The target is a TNase-like domain-containing protein from unclassified Candidatus Gastranaerophilales.

Target sequence: MKTKLLLCFFSLLFISQYAFCTPLLPVDFEYVVDGDTIQVNSNKSSYRVRLYGIDCFEAKQNNRSAKQAKYFNITEDQVVCKGIKAREILKDKIGQQQKLFLKVYSVDHYGRMIAEPYITDFLFFKTNLSKYMNKSGLCSTYVWKGMKTKN

Starting nanobody, numbered sequentially rather than by an antibody scheme: EVQLQASGGGFVQPGGSLRLSCAASGYTYSRYRIGWFRQAPGKEREFVSAIIGRQLPTTYYADSVKGRFTISRDNSKNTVYLQMNSLRAEDTATYYCAPLNPYYTSVSSYPYDYWGQGTQVTVSS

Backbone model:
């Protein structure tokens, strides 16, 4: 029958008014990998989540940390120190919370979810972790010019 | 268990200022998630201000105090401050500092014994 078409049409009519609650995906937090990457569990499967919209200093010496060092005119040791600090800031913000809520944008070719994770700070107040990490000064909202993207 | 000690209350004229202190001791996690609340006689306890996070703190203010009150933390003293400026009669209340719990969705859902002793602020001409 045409029930699915009616639901789609009805949903489109309400988008302009009630829109827009993009459903957030509830997940169980596992651990922080680095300042822009976390591990979560959903339906008994573990997933890597790349924080949408930011790119943080590397927490390890690798090709990207060397490129970041050159781009920012600092030492590679300073890059890694900043990357470790970014990881610790994200760990501190999440704290002991077990639940996160993801606004998922896509899944990359390695199977990582590209998402903005949200946590509850207290009462009704929530934080978008991508925007939070951007405020640290240790992450950028742009892919840094002349550097390869992370694999 | 976090042990919190609120102090710094007093009597002040309208337009005056006070600084409240909340000294914390105990476990590291809870002392970086501190909020100020207040209760006037005959009213419900309400949220005033909060500071969350050690290295990159996030601050919150109730609309009624925004622009007049400033929350801050001195990590070397493990103390959270509430600087209250431009005080008004409606700011008269007992002020409490308390750890923040992400699982309670309203002030009234906090257990009665969650609150320690407060510090009285009286704004009167």
């Amino acid at each position: 029958m045409k029930t699915k078409l009616l639901l789609c049409f009805f949903s489109l009519l309400f988008i302009s008014q009630y829109a827009f609650c993009t459903p957030l995906l509830p997940v169980d937090f596992e651990y922080v990998v680095d300042g822009d990457t976390i591990q979560v569990n959903s339906n008994k499967s573990s997933y890597r989540v790349r924080l949408y919209g930011i790119d943080c200093f590397e927490a390890k010496q690798n090709n990207r940390s060397a490129k970041q060092a050159k781009y920012f005119n600092i030492t590679e040791d300073q890059v890694v120190c900043k990357g470790i600090k970014a990881r610790e800031i994200l760990k501190d913000k999440i704290g002991q919370q077990q639940k996160l809520f993801l606004k998922v944008y896509s899944v990359d070719h390695y199977g990582r979810m590209i998402a903005e994770p949200y946590i509850t700070d207290f009462l009704f107040f929530k934080t978008n972790l991508s925007k939070y990490m951007n405020k640290s000064g240790l992450c950028s909202t742009y892919v840094w010019k002349g550097m390869k993207t992370k694999n | 268990e976090v042990q919190l000690q609120a102090s710094g209350g007093g009597f002040v004229q309208p337009g005056g200022s006070l600084r409240l202190s909340c000294a914390a001791s105990g476990y590291t996690y809870s002392r970086y998630r501190i909020g100020w609340f207040r209760q006037a006689p005959g009213k419900e306890r309400e949220f005033v201000s909060a500071i969350i996070g050690r290295q990159l703190p996030t601050t919150y203010y109730a609309d009624s105090v925004k622009g007049r009150f400033t929350i801050s933390r001195d990590n070397s003293k493990n103390t959270v401050y509430l600087q209250m400026n431009s005080l008004r009669a409606e700011d008269t209340a007992t002020y409490y500092c308390a750890p923040l719990n992400p699982y309670y969705t309203s002030v009234s859902s906090y257990p009665y014994d969650y609150w320690g002793q407060g510090t009285q602020v009286t704004v009167s001409s």

All structures and effects described here are computed predictions, plausible but not verified by experiment.

The first variant was Leu56Asp/Tyr104Val. In CDR2, Leu56 lay against the target's Ile89, Tyr132, Lys135 and Ser136, with a backbone hydrogen bond to Tyr132, while Tyr104 in CDR3 bonded backbone to backbone with target Leu123. The modelled interaction became much weaker, and no reliable binding geometry emerged. Putting a carboxylate against a largely hydrophobic patch was probably costly, although the valine may have contributed.

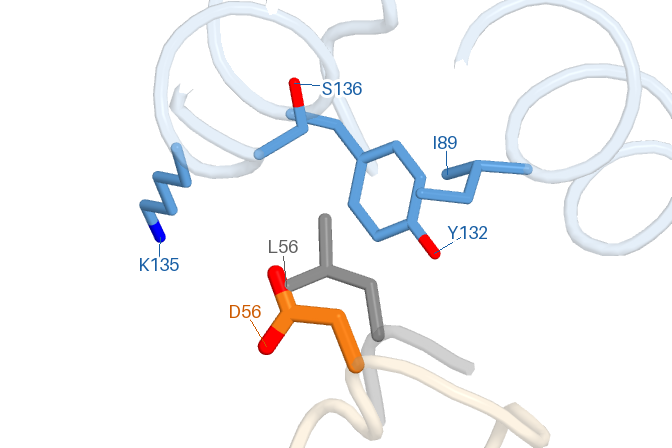
Leu56Asp laid onto the earlier pose, with the old side chain gray, the new one orange, and target Ile89, Tyr132, Lys135 and Ser136 blue. Dashes in these pictures mark polar contacts in a single prediction; the text follows the consensus of the predictions, so the two can differ.

Tyr103Gly/Ser106Tyr altered CDR3, where Tyr103 grazed target Gln96, Gln97 and Gln98, and Ser106 just reached target Leu123. Predicted binding was essentially unchanged, so the starting design stayed. Tyr106 was as peripheral as the serine, though the neighbouring Val107 now leaned on target Leu123. Neither original side chain seemed to contribute much.

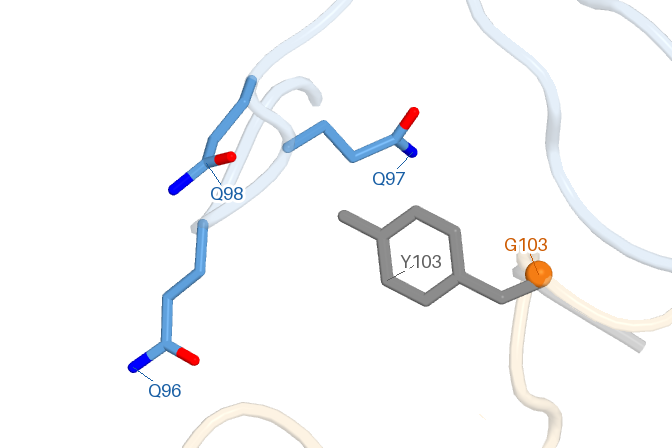
Tyr103Gly beside target Gln96, Gln97 and Gln98.

Gln55Trp/Thr58Phe placed aromatic rings in CDR2. Gln55 had rested on target Ile89, and Thr58 had lightly touched target Lys93, Asp121 and Tyr132. This was a far poorer predicted binder that could not be placed with confidence. One or both rings may have been too bulky to let the loop settle.

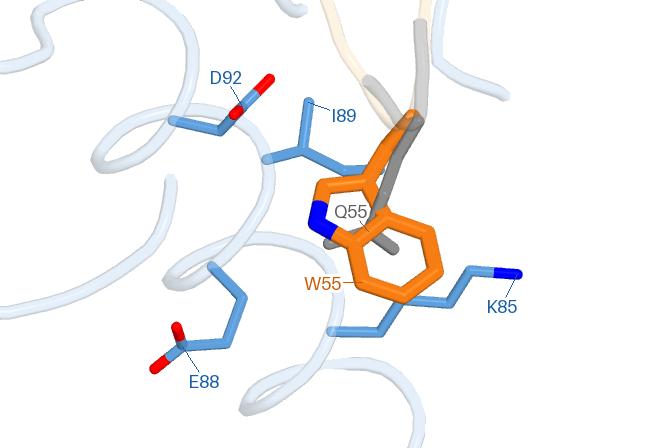
Gln55Trp with target Lys85, Glu88, Ile89 and Asp92.

Gln55Ile/Asn101Asp replaced the same glutamine, along with a CDR3 asparagine at the fringe of target Phe122 and Leu123. The modelled interaction got stronger, making this the best design so far. Ile55 lay along the target helix at Glu88, Ile89 and Asp92, and its backbone hydrogen-bonded to Asp92. Asp101 made no lasting contact, while the binder's Tyr110 now met target Leu123. A compact hydrophobic side chain plausibly fitted the helix better than glutamine, though this pair alone could not establish that.

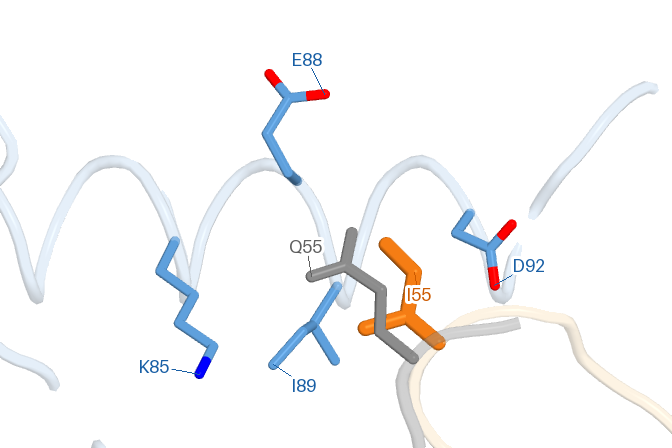
Gln55Ile with target Lys85, Glu88, Ile89 and Asp92.

On that new background, Tyr29Phe/Asp101Asn removed the hydroxyl from a CDR1 tyrosine that skimmed target Gln96 and reverted the noncontacting Asp101. The predicted interaction held about level, and the variant was not kept. Neither new residue engaged the target steadily. The binder's Arg33 and Ile52 picked up target Lys93, while its Phe47 and Tyr110 lost target Phe125 and Leu123, respectively. Since Asp101 appeared dispensable, Ile55 was the likelier source of the previous gain.

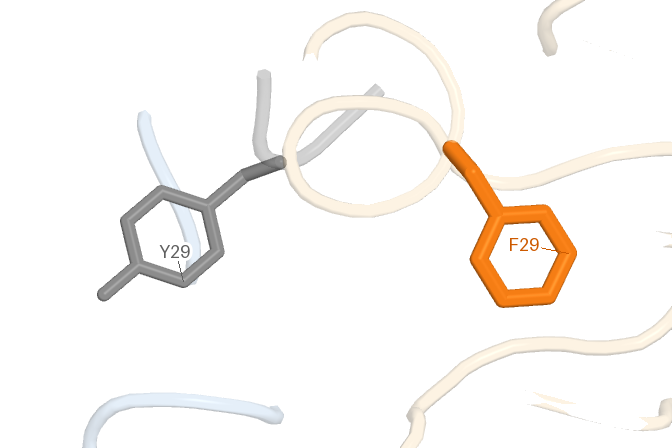
Tyr29Phe, with the old binder laid onto the new pose and no target residue near enough to draw.

Next came Leu56His/Tyr110His, at the leucine covering target Ile89, Tyr132 and Ser136 and the CDR3 tyrosine on target Leu123. Predicted binding weakened sharply. His56 held on to Tyr132, backbone hydrogen bond included, but lost Ile89 and Ser136, and His110 had no stable partner. Target Phe122 gained the binder's Phe37 but lost its Ala50, Ile52 and Tyr60. The more polar histidine was probably a poor substitute for hydrophobic packing at one or both sites.

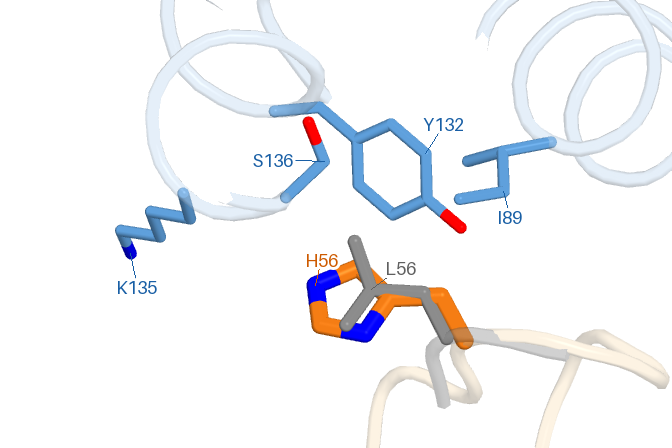
Leu56His among target Ile89, Tyr132, Lys135 and Ser136.

Ile52Met/Gly53Lys changed adjacent CDR2 residues, the isoleucine sitting against target Asp121 and Phe122 and the glycine just within reach of target Asp92. The result was a much poorer predicted binder with no dependable pose. Lysine near an aspartate looks attractive, but the loop may have needed glycine's small size or backbone freedom. Losing the branched shape of isoleucine could also have mattered.

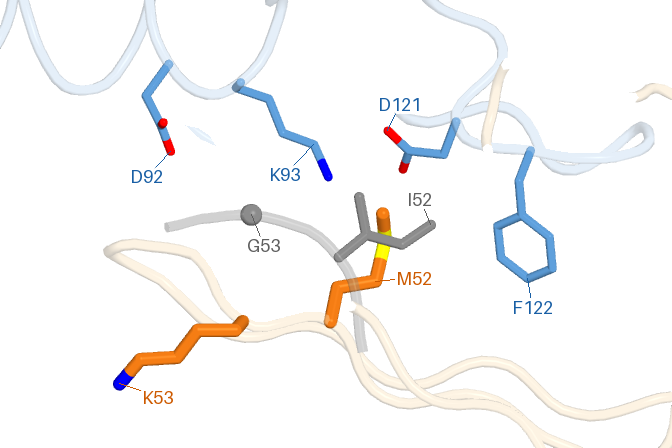
Ile52Met/Gly53Lys with target Asp92, Lys93, Asp121 and Phe122.

Ile52Asn/Leu100Lys put polar side chains in place of that isoleucine and of a CDR3 leucine that also touched target Phe122. The modelled interaction was far weaker, despite several new contacts. Asn52 hydrogen-bonded to target Asp121 but left Phe122, Lys100 lay against both, and the binder's Arg33 formed a salt bridge with Asp121. The new bonds may not have repaid the cost of stripping water from polar groups beside an aromatic ring.

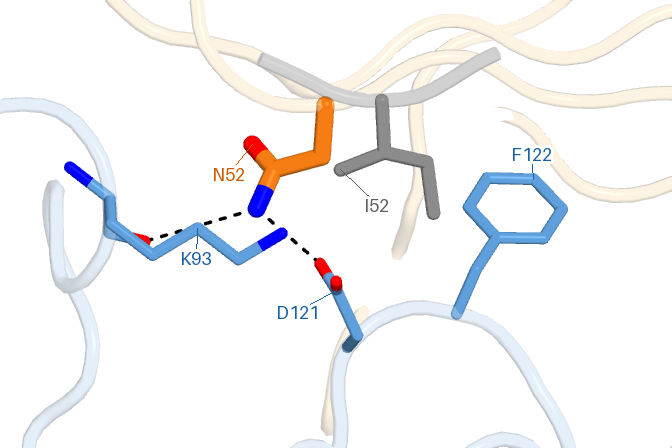
Ile52Asn near target Lys93, Asp121 and Phe122.

In CDR1, Tyr29Gly/Arg33Phe replaced the tyrosine bordering target Gln96 and an arginine that hydrogen-bonded to the backbone of target Asp121. This made a much poorer predicted binder. Neither new residue kept a steady contact, and the binder's Pro102 and Tyr110 came away from target Thr120 and Leu123. Phenylalanine cannot supply arginine's hydrogen bond, a likely cause, although glycine could also have loosened the loop.

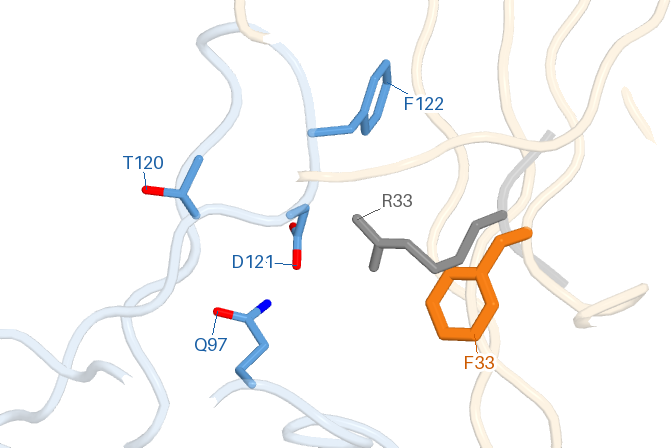
Arg33Phe with target Gln97, Thr120, Asp121 and Phe122.

Leu56Ile/Ser109Asp exchanged the leucine on target Ile89, Tyr132 and Ser136 for its isomer and added charge at a CDR3 position with no regular contact. The modelled interaction weakened greatly, leaving the binding geometry uncertain. Isoleucine branches closer to the backbone and may have fitted this patch badly, but its effect could not be separated from that of the aspartate.

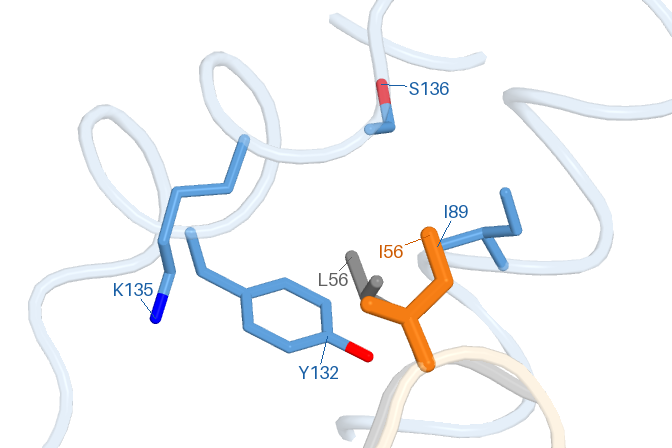
Leu56Ile superimposed on the earlier pose, with target Ile89, Tyr132, Lys135 and Ser136.

Ala50Phe/Pro102His enlarged a CDR2 alanine that touched target Phe122 and a CDR3 proline resting on target Gln97 and Thr120. Binding was predicted to be far weaker. Phe50 reached target Phe122 and Phe125, but the nanobody shifted, its Ile52 and Tyr60 lost Phe122, and His102 made only glancing contacts. The added ring probably crowded the space that Phe122 had occupied.

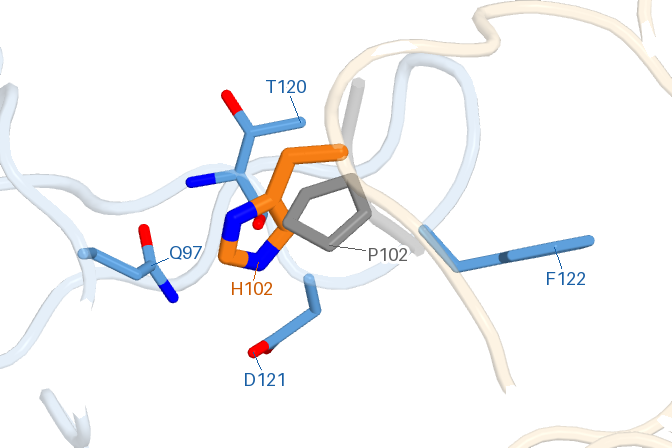
Pro102His beside target Gln97, Thr120, Asp121 and Phe122.

Tyr32Gln/Leu100Gly changed a CDR1 tyrosine with no consistent contact and removed the CDR3 leucine side chain from target Phe122. It was a better predicted binder and became the best design so far. Gln32 brushed target Asp92 and Gly95, and Gly100 hardly reached Phe122. In the framework, Phe37 now met target Phe122 and Phe47 met target Leu123, although Tyr60 lost Phe122. Removing the leucine may have let the target loop settle against the framework, but either mutation could have been responsible.

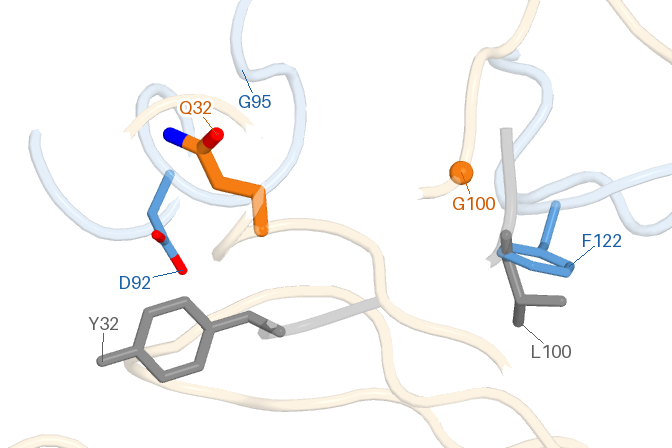
Tyr32Gln/Leu100Gly with target Asp92, Gly95 and Phe122.

Tyr29Phe/Gly53Asp followed, at positions in only marginal contact with target Gln96 and Asp92, respectively. The modelled interaction became much weaker, and no trustworthy pose was found. Tyr29Phe had been tolerated earlier, so suspicion fell on Asp53, which added bulk at the glycine and put a negative charge near target Asp92.

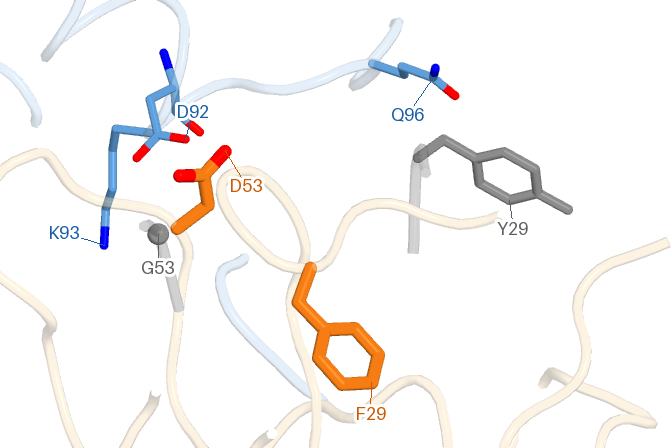
Tyr29Phe/Gly53Asp laid onto the earlier pose, with target Asp92, Lys93 and Gln96.

Gly53Ala/Tyr110Phe added a methyl group near target Asp92 and took the hydroxyl off the tyrosine lying on target Leu123. These small changes gave a far poorer predicted binder, without a well-defined placement. No contacts were available to explain it, but a need for glycine at position 53 would fit the lysine, aspartate and alanine variants alike.

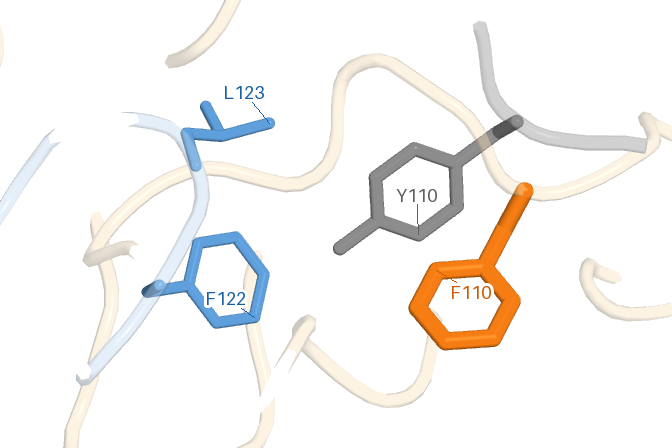
Tyr110Phe overlaid on the earlier pose, beside target Phe122 and Leu123.

In Tyr29Asn/Pro99Leu, the original tyrosine skirted target Gln96, and the CDR3 proline made slight contact with target Phe122. Predicted binding fell steeply, and the complex had no convincing arrangement. Such faint contacts did not account for the loss. The proline may have shaped the base of CDR3, or a ring at position 29 may have supported CDR1.

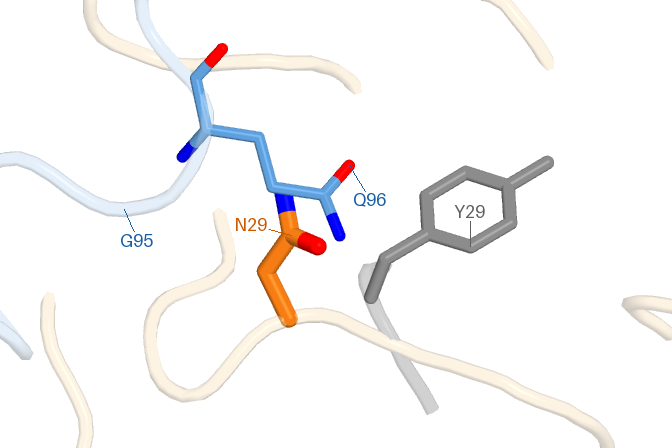
Tyr29Asn laid onto the earlier pose, near target Gly95 and Gln96.

Pro102Val/Tyr110Asn replaced the CDR3 residues that leaned on target Gln97 and Leu123, respectively. The modelled interaction got weaker. Neither replacement stayed in touch with the target, so lost packing at one or both sites was the simplest explanation.

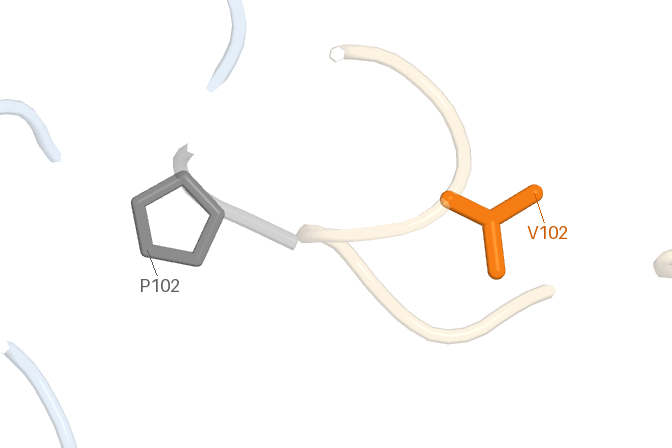
Pro102Val, with the old binder superimposed on the new pose and no target residue close enough to show.

Tyr29Phe/Pro102Gly changed the tyrosine at the edge of target Gln96 and the same proline on target Gln97. The modelled interaction grew stronger, and both mutations were kept. Phe29 had no steady contact, but the Gly102 backbone hydrogen-bonded to Gln97. The binder's Arg33 also settled against Gln97 and formed a salt bridge with target Asp121. Glycine offers a backbone NH that proline lacks and more flexibility than valine or histidine, which may have allowed a closer approach. A contribution from Phe29 could not be excluded.

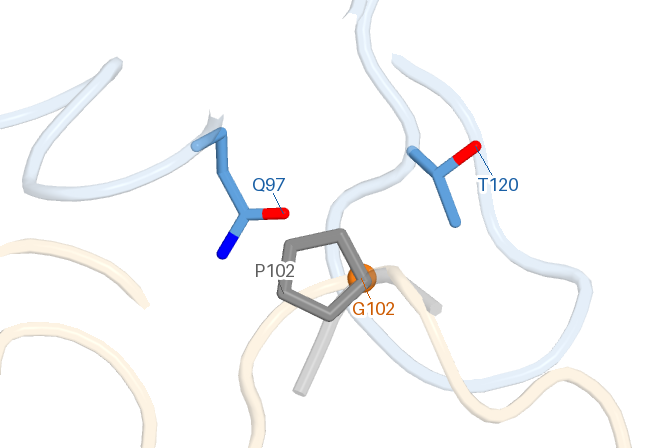
Pro102Gly with target Gln97 and Thr120.

That variant was the best overall. It carried Tyr29Phe/Tyr32Gln/Gln55Ile/Leu100Gly/Asn101Asp/Pro102Gly and was a far better predicted binder than the starting nanobody, with a confidently modelled interface.

Final sequence: EVQLQASGGGFVQPGGSLRLSCAASGYTFSRQRIGWFRQAPGKEREFVSAIIGRILPTTYYADSVKGRFTISRDNSKNTVYLQMNSLRAEDTATYYCAPGDGYYTSVSSYPYDYWGQGTQVTVSS

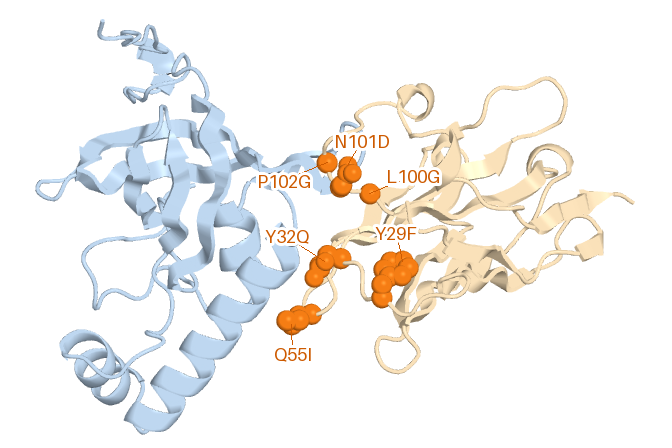
The whole final complex, with the target pale blue, the binder pale orange and the side chains that differ from the start as orange spheres.

Taken together, the predictions favored a binder that held the target's helices with CDR2 while cradling the segment from Asp121 to Phe125. On the helical side, that meant a compact hydrophobic Ile55 against target Glu88, Ile89 and Asp92, and Leu56 against target Ile89, Tyr132 and Ser136, with CDR2 backbone hydrogen bonds to Asp92 and Tyr132. Around target Phe122, the favored binder surface combined aromatic Phe37 and Phe47, a small Ala50 and an aliphatic Ile52, with Phe47 also covering target Leu123 and Phe125.

Polar contacts completed the modelled site. The binder's Arg33 paired with target Asp121 and bonded to the target backbone at Lys93, Ile94 and Asp121. Its Tyr60 bonded to target Asp121 and Thr127, and its Thr58 to target Lys93. In CDR3, the predictions favored designs with glycine at 100 and 102, though each arrived with a second mutation.

Judging from these paired changes, the things to avoid were any side chain at binder position 53, replacing Leu56 or Arg33, large rings at 50, 55 or 58, and polar substitutions at 52 and 100 beside target Phe122. Keeping Pro99, Tyr110 and an aromatic residue at 29 was also the safer choice for predicted binding.